Side-chain swaps in a nanobody against a HIT domain-containing protein

The starting design was a 116-residue nanobody (VHH), modelled against a eukaryotic HIT domain-containing protein, where it lay across a helix and the neighbouring loops and strands.

Target sequence: MADSEKEATEAPTIFDKIIKKEIPSTVVYEDDKVLAFRDIAPQAPTHILIIPKIKDGLSGLSKAEERHVEILGHLLYIAKLVAKQEGLGDGFRIVINDGNDAGQSVYHLHVHLLGGRQMNWPPG

Starting nanobody: QLQLVESGGGLVQAGGSLRLSCTASGSTPPMGWFRQGPGKEREFVAYIFDADGSTYYADSVKGRFTISRDNAKNTLYLQMNSLKSEDTAVYYCAAANSYSFAGAVWGKGTRVTVSS

The two are predicted to dock like this:
Amino acid sequence: MADSEKEATEAPTIFDKIIKKEIPSTVVYEDDKVLAFRDIAPQAPTHILIIPKIKDGLSGLSKAEERHVEILGHLLYIAKLVAKQEGLGDGFRIVINDGNDAGQSVYHLHVHLLGGRQMNWPPG
Amino acid sequence: QLQLVESGGGLVQAGGSLRLSCTASGSTPPMGWFRQGPGKEREFVAYIFDADGSTYYADSVKGRFTISRDNAKNTLYLQMNSLKSEDTAVYYCAAANSYSFAGAVWGKGTRVTVSS
């Protein structure tokens, strides 16, 4: 019940080390709530990860509650801002993977911002 | 195609040691160890940067676990010392060069059980 779900949402991830600057990253945006940084093996010419700095139980989107609406909105706003900074005026894609079937491997909510090429359809 | 094979798991007493190995059959080197305990999400354990060999650890294992790589054998190791019951999990290696491990290739895992 609550104990196993609480432990799952609080599990440490590599993003904890990136937030603490213990693992180097190329930061493209940061405020008191959000960090955006380049992935080291980009899947597109622009591939940026956008994450809340405080996990607050957000191991994935499916864990969100009504109290998270503000941070979720902020994450999407920062994605739009960063897309403009990156020159993605011709288009970009935002991906949030939730759970194993969607290929989520790091259980700290993160938004992929992908751009700089024609994106394939359908996704996946 | 790339395949990863973990080995070295087993049953060990608290305070004991194990060494895990992960050998990749393709050109993408394995880069990290993750674990999944019963009823828990998969969690980061250790990472080694391909470019400069720098290592990073989850706080819960720092000082007890050591990641290393033998590039000639395309093999990643995890030396686990001072094991605790909380370390009980299936341990996975991953071959990816991504912070999110999106698109990573995963091994089937090797079970570690620490009895207290």

Residues are numbered sequentially along each chain, without an antibody numbering scheme. Every structure and every change in binding described here was computed, and none was measured.

At the target's helix, binder Phe44 and Tyr47 rested on Ile14, and binder Asp59 formed salt bridges with Lys17 and Lys20. Binder Phe49 and Tyr56 covered target Ile23 and Pro24 in the adjoining loop. From the nanobody's CDR3 loop, Ser98 hydrogen-bonded to target Asp39, Tyr99 lay among hydrophobic side chains, Ser100 met target Leu49, and the Phe101 backbone bonded to target Ser105. Each trial made one swap in the reference, meaning the best design up to that point.

1. With A102D in the sequence, predicted affinity was far higher. Binder Ala102 had only grazed target His112. The aspartate hydrogen-bonded to target Asn97, His110 and His112 and to the backbone of Ser105, and a backbone bond appeared between binder Gly103 and the target's own Gly103. The carboxylate seemed to satisfy a polar pocket that a methyl group could not. A102D was carried forward.

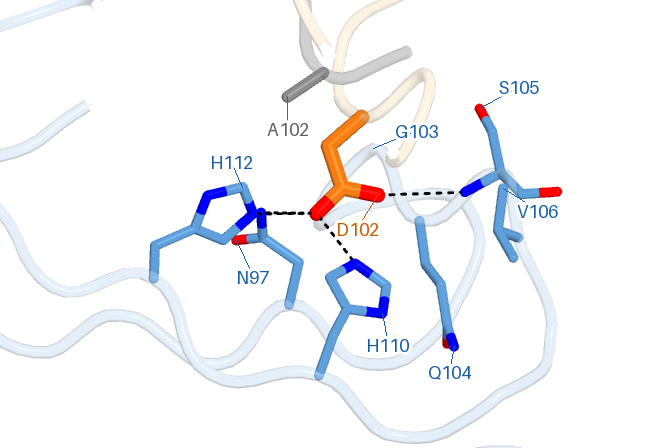
A102D, with the old side chain in gray, the new one in orange, and target residues including Asn97, Ser105, His110 and His112 in blue. Only one of the repeated predictions is pictured each time, with dashes for its possible hydrogen bonds; only those that persist from model to model count as bonds in the text.

2. The binder with Y56I was expected to bind less avidly than the reference. Binder Tyr56 had spanned target Glu22, Ile23 and Pro24, whereas isoleucine touched Lys17 and Ile23. A broad ring probably covered this loop better than a short branched chain, and the tyrosine stayed.

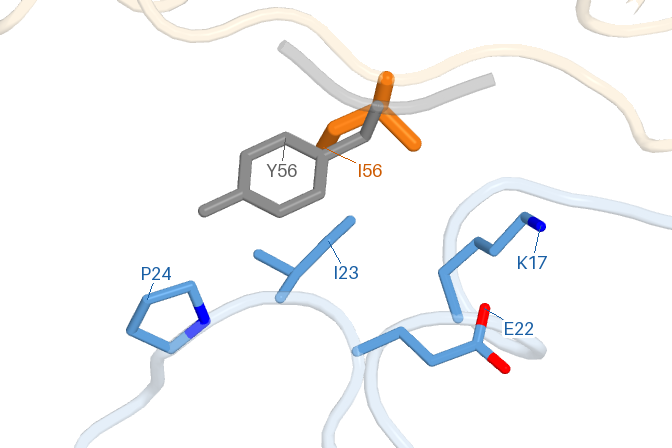
Y56I beside target Lys17, Glu22, Ile23 and Pro24.

3. In modelled binding, the P30L variant was greatly improved. Binder Pro30 had made no consistent contact, but leucine reached target Ile40, and binder Pro29 settled against that residue too. Burying this hydrophobic loop residue was a likely source of the gain, though removing a proline may also have eased the backbone. P30L joined A102D in the reference.

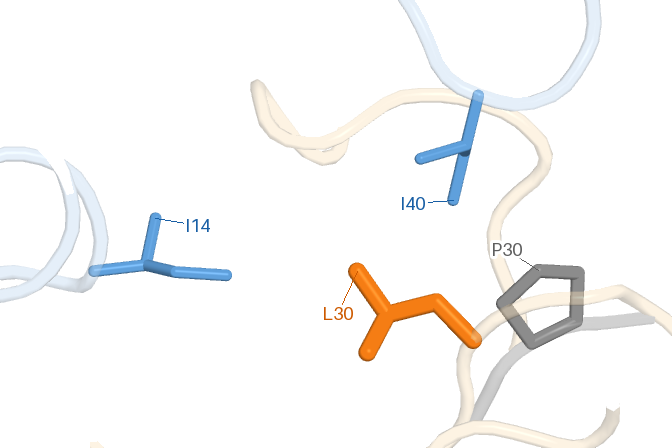
P30L with target Ile14 and Ile40.

4. F49D was computed to be unfavorable for binding. Binder Phe49 had leaned on target Ile23, while the aspartate left it and merely brushed Ile40. A charged group presumably made a poor neighbour for these isoleucines. The swap was dropped.

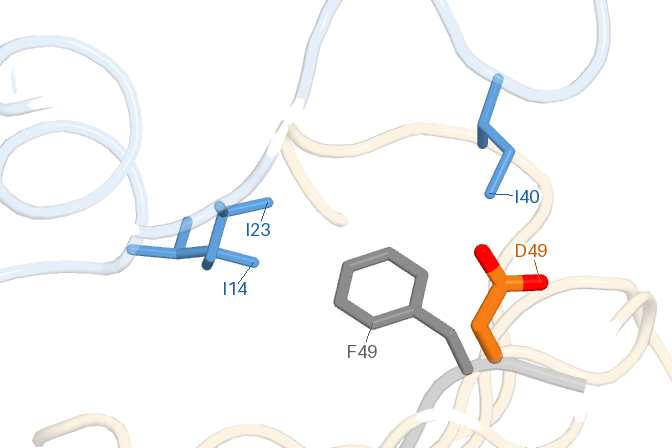
F49D with target Ile14, Ile23 and Ile40.

5. With G103I in place, predicted binding fell. The backbone hydrogen bond from binder position 103 to target Gly103 survived, and the contacts offered no explanation. Glycine may have allowed a backbone shape that isoleucine adopts less easily, and it was retained.

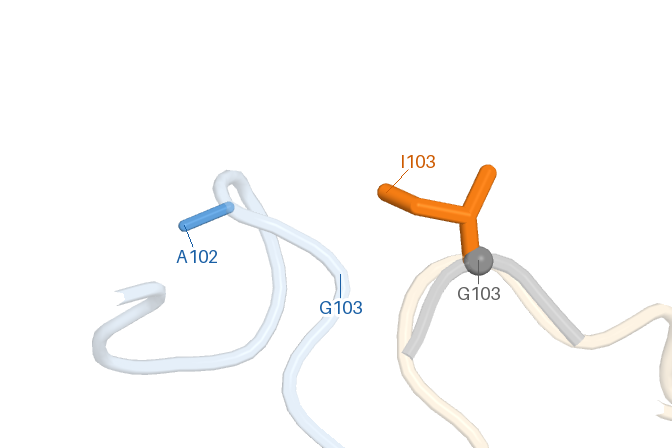
G103I next to target Ala102 and Gly103.

6. S100L came out as a heavy loser for predicted binding. Binder Ser100 had fitted against target Leu49 and His110, but the leucine variant could not be placed reliably on the target. Crowding was my guess, with no trustworthy new contacts to confirm it. Serine stayed.

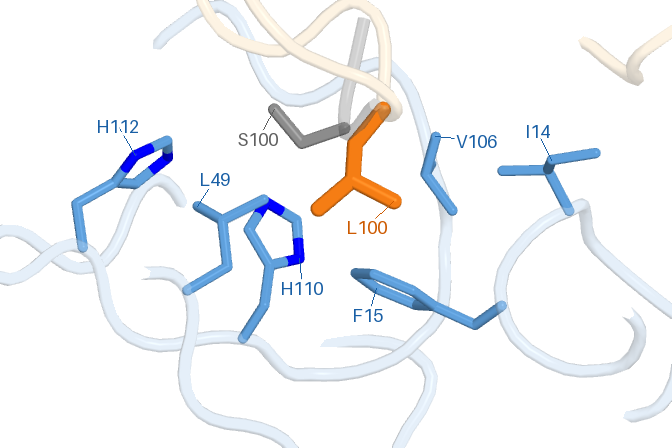
S100L among target residues including Phe15, Leu49, His110 and His112.

7. Once F49N was introduced, computed affinity was lower. Like aspartate, asparagine gave up the contact with target Ile23 and hardly reached Ile40. Since a neutral replacement also cost binding in the model, loss of the hydrophobic ring explained the pair better than charge alone. The reference kept Phe49.

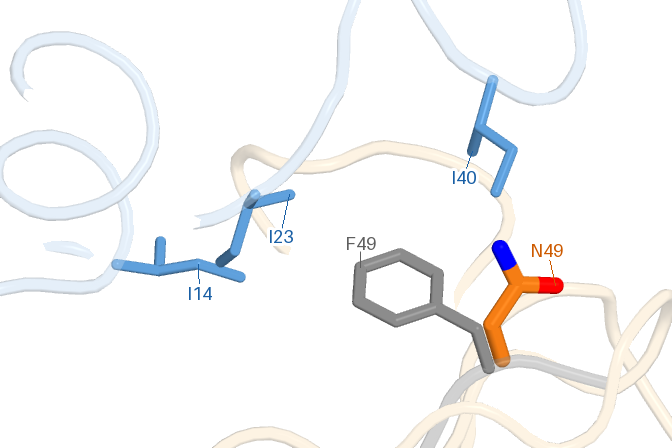
F49N with target Ile14, Ile23 and Ile40.

8. The D102T binder was predicted to hold the target less avidly than the reference. Threonine only skimmed target Asn97, His110 and His112, where aspartate had made hydrogen bonds. The bond between the two Gly103 backbones also went, as did one from binder Trp106 to target Ser105. A hydroxyl apparently could not stand in for the carboxylate, and the swap was set aside.

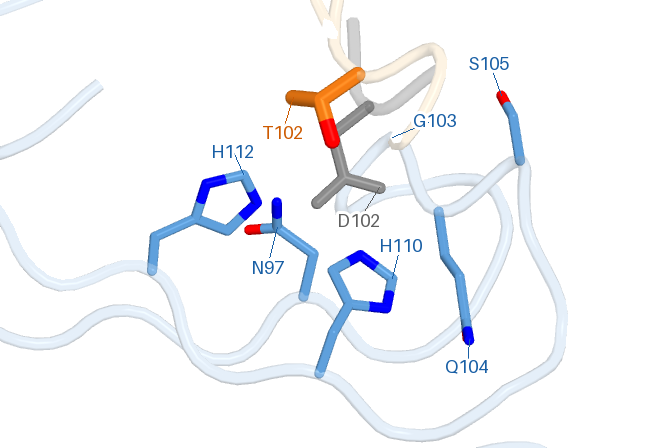
D102T facing target Asn97, Gly103, Ser105, His110 and His112.

9. The L30Y variant was severely impaired in modelled binding. Tyrosine still touched target Ile40, as leucine had, but binder Phe44 lost target Lys17 and binder Phe101 lost target Val106. The larger ring may have shifted the nanobody, although these changes hardly accounted for so large a drop. Leucine was kept.

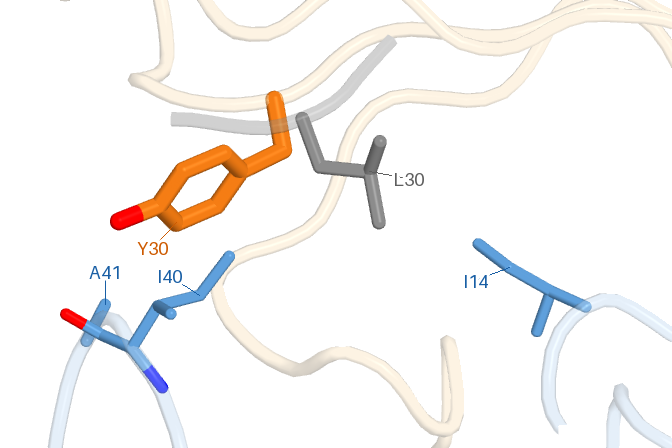
L30Y near target Ile14, Ile40 and Ala41.

10. D102S was strongly unfavorable in the prediction. Serine made only glancing contact with target Asn97, Gly103 and His112, and the hydrogen bonds lost with threonine were lost again. Taken with alanine and threonine, this suggested that the pocket needed aspartate's pair of accepting oxygens, and perhaps its charge. Binder Asp102 remained.

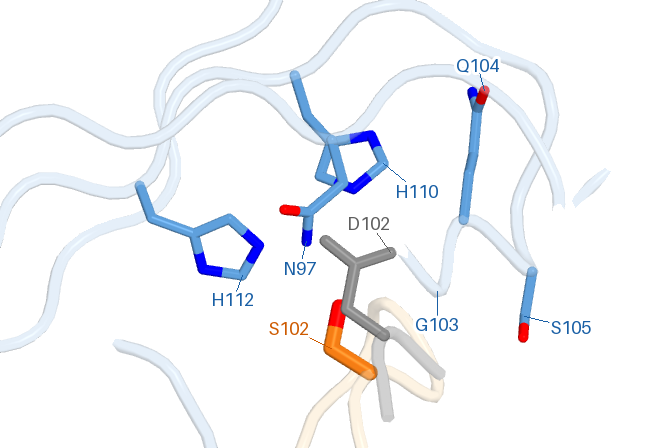
D102S facing target Asn97, Gly103, Ser105, His110 and His112.

11. With M31N, computed binding dropped. Neither methionine nor asparagine made a lasting contact with the target, yet binder Phe44 came away from target Lys17 and binder Tyr99 from target Leu49. The effect was probably indirect, perhaps through the nanobody's internal packing. The swap was not kept.

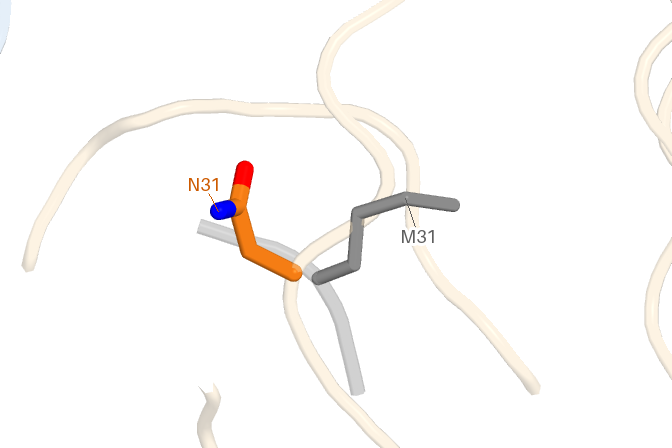
M31N, with no target residue close enough to be drawn.

12. F101S was a loser for predicted binding, by a wide margin. The backbone hydrogen bond to target Ser105 persisted, but the ring's contact with target Val106 disappeared, along with that of binder Tyr99 with target Leu49. Binder Phe101 likely supplied both hydrophobic surface and support for CDR3, and it stayed.

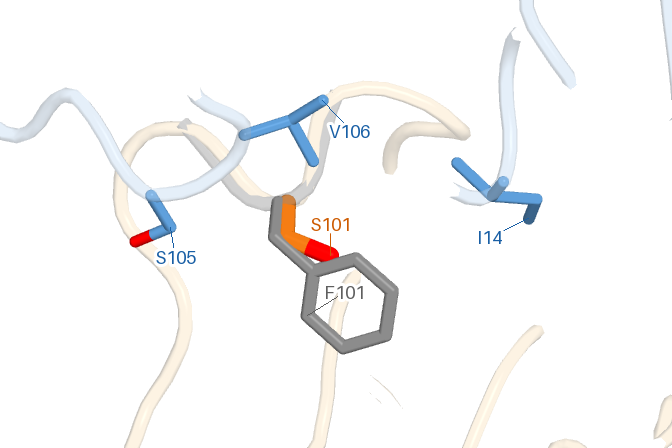
F101S with target Ile14, Ser105 and Val106.

13. With P29V in the sequence, expected affinity was lower. Valine kept proline's contact with target Ile40 and added Ala41, so the contacts did not explain the result. Proline's rigidity may have been worth more here than the added packing. The reference was unchanged.

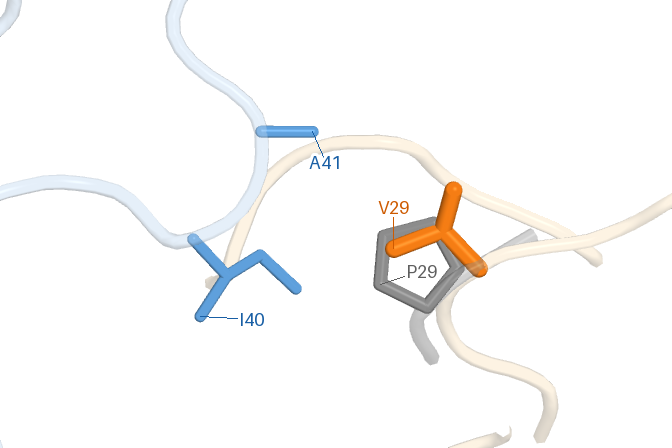
P29V beside target Ile40 and Ala41.

14. The binder with Y47R was predicted to bind far less avidly than the reference. Binder Tyr47 had rested on target Ile14, and no dependable arrangement of the complex emerged with arginine. A flexible, charged side chain was plausibly a poor match for this hydrophobic part of the helix. Tyrosine was retained.

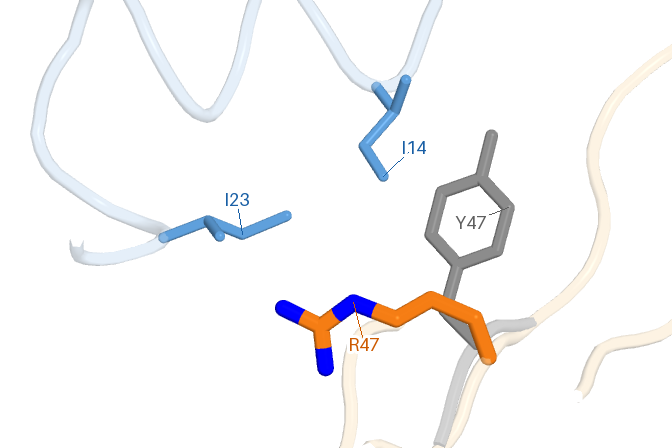
Y47R laid onto the earlier design's pose, with target Ile14 and Ile23.

15. In modelled binding, the Y99I variant was improved. Binder Tyr99 had touched target Ile18, Phe37, Asp39, Ile40 and Leu49 and hydrogen-bonded to the Pro24 backbone. Isoleucine packed against target Ile14, Asp39 and Ile40 and preserved the main-chain bond to Asp39. Nearby, binder Phe44 gained target Ile14 and binder Tyr47 gained target Ile23, while some other contacts lapsed. The smaller side chain may have let the hydrophobic surfaces seat better. Y99I joined A102D and P30L in the reference.

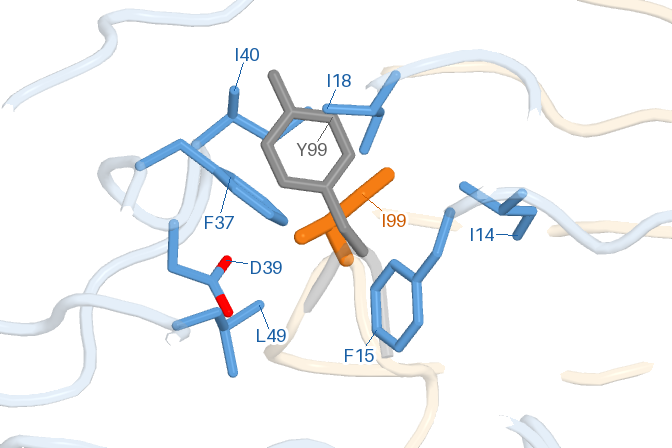
Y99I among target residues including Ile14, Ile18, Phe37, Asp39 and Ile40.

16. S100K was computed to be highly unfavorable. Binder Ser100 had sat against target Leu49, and lysine, like leucine before it, left the binding geometry unresolved. Lack of room could explain both, with burial of a charge a possible further cost. The swap was discarded.

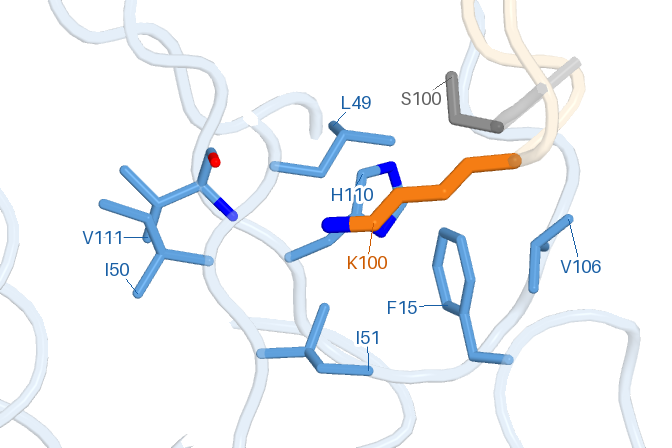
S100K laid onto the earlier design's pose, with target residues including Phe15, Leu49, Val106 and His110.

17. With S100T in place, predicted binding fell steeply. Threonine kept serine's contact with target Leu49 and added Phe15, His110 and His112. However, binder Asp102 lost its bond to the target Ser105 backbone, and binder Ile99 no longer packed against target Asp39. Even one extra methyl group seemed to disturb the neighbours, so the added contacts probably reflected crowding. Serine stayed.

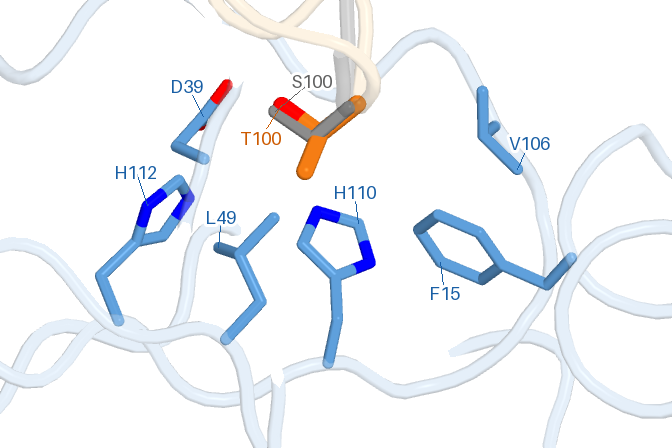
S100T among target residues including Phe15, Leu49, His110 and His112.

18. F49D, now tried on the reference carrying Y99I, was again a loser for predicted binding. Here binder Phe49 lay against target Ile40, which aspartate scarcely reached. The ring had changed partners since trial 4, but its hydrophobic bulk still appeared useful, and it was kept.

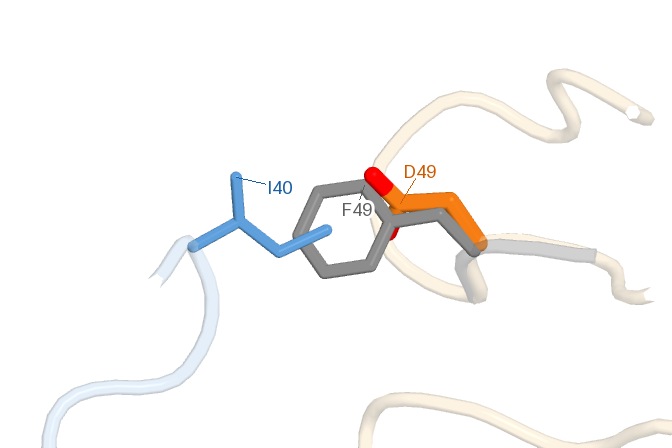
F49D beside target Ile40.

The best design overall was that of trial 15, carrying P30L, Y99I and A102D. It was predicted to bind far better than the starting nanobody, and its interface was modelled with confidence.

Final nanobody: QLQLVESGGGLVQAGGSLRLSCTASGSTPLMGWFRQGPGKEREFVAYIFDADGSTYYADSVKGRFTISRDNAKNTLYLQMNSLKSEDTAVYYCAAANSISFDGAVWGKGTRVTVSS

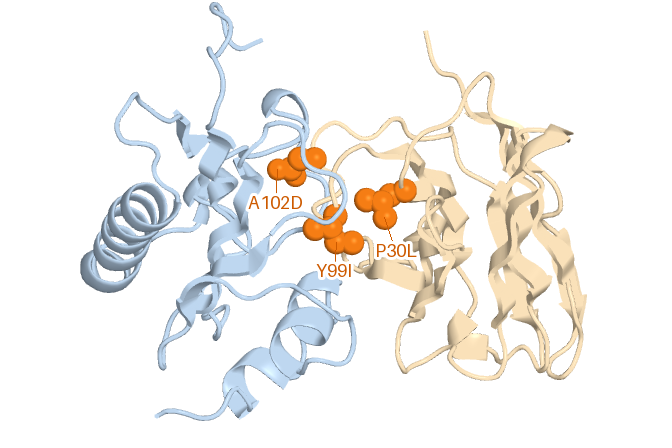
The whole final complex, with the target in pale blue, the binder in pale orange, and the side chains changed by P30L, Y99I and A102D as orange spheres.

For this target, the predictions favored a polar anchor beside well-fitted hydrophobic packing. The anchor was binder Asp102, bonded to target Asn97, His110, His112 and the Ser105 backbone, with binder Gly103 adding a backbone bond alongside. The packing centred on target Ile14, Ile23 and Ile40. On the binder, it favored medium-sized aliphatic side chains at Leu30 and Ile99 and aromatic rings at Tyr47, Phe49, Tyr56 and Phe101. Binder Pro29 and Met31 were each preferred to the one alternative tried, possibly because they shaped the nanobody itself.

The predictions argued against giving up the carboxylate at binder position 102, trading those rings for polar or charged groups, or putting tyrosine at 30 or isoleucine at 56 or 103. They were especially strict at binder position 100, against target Leu49, where they favored the small serine by a wide margin over every larger side chain tried.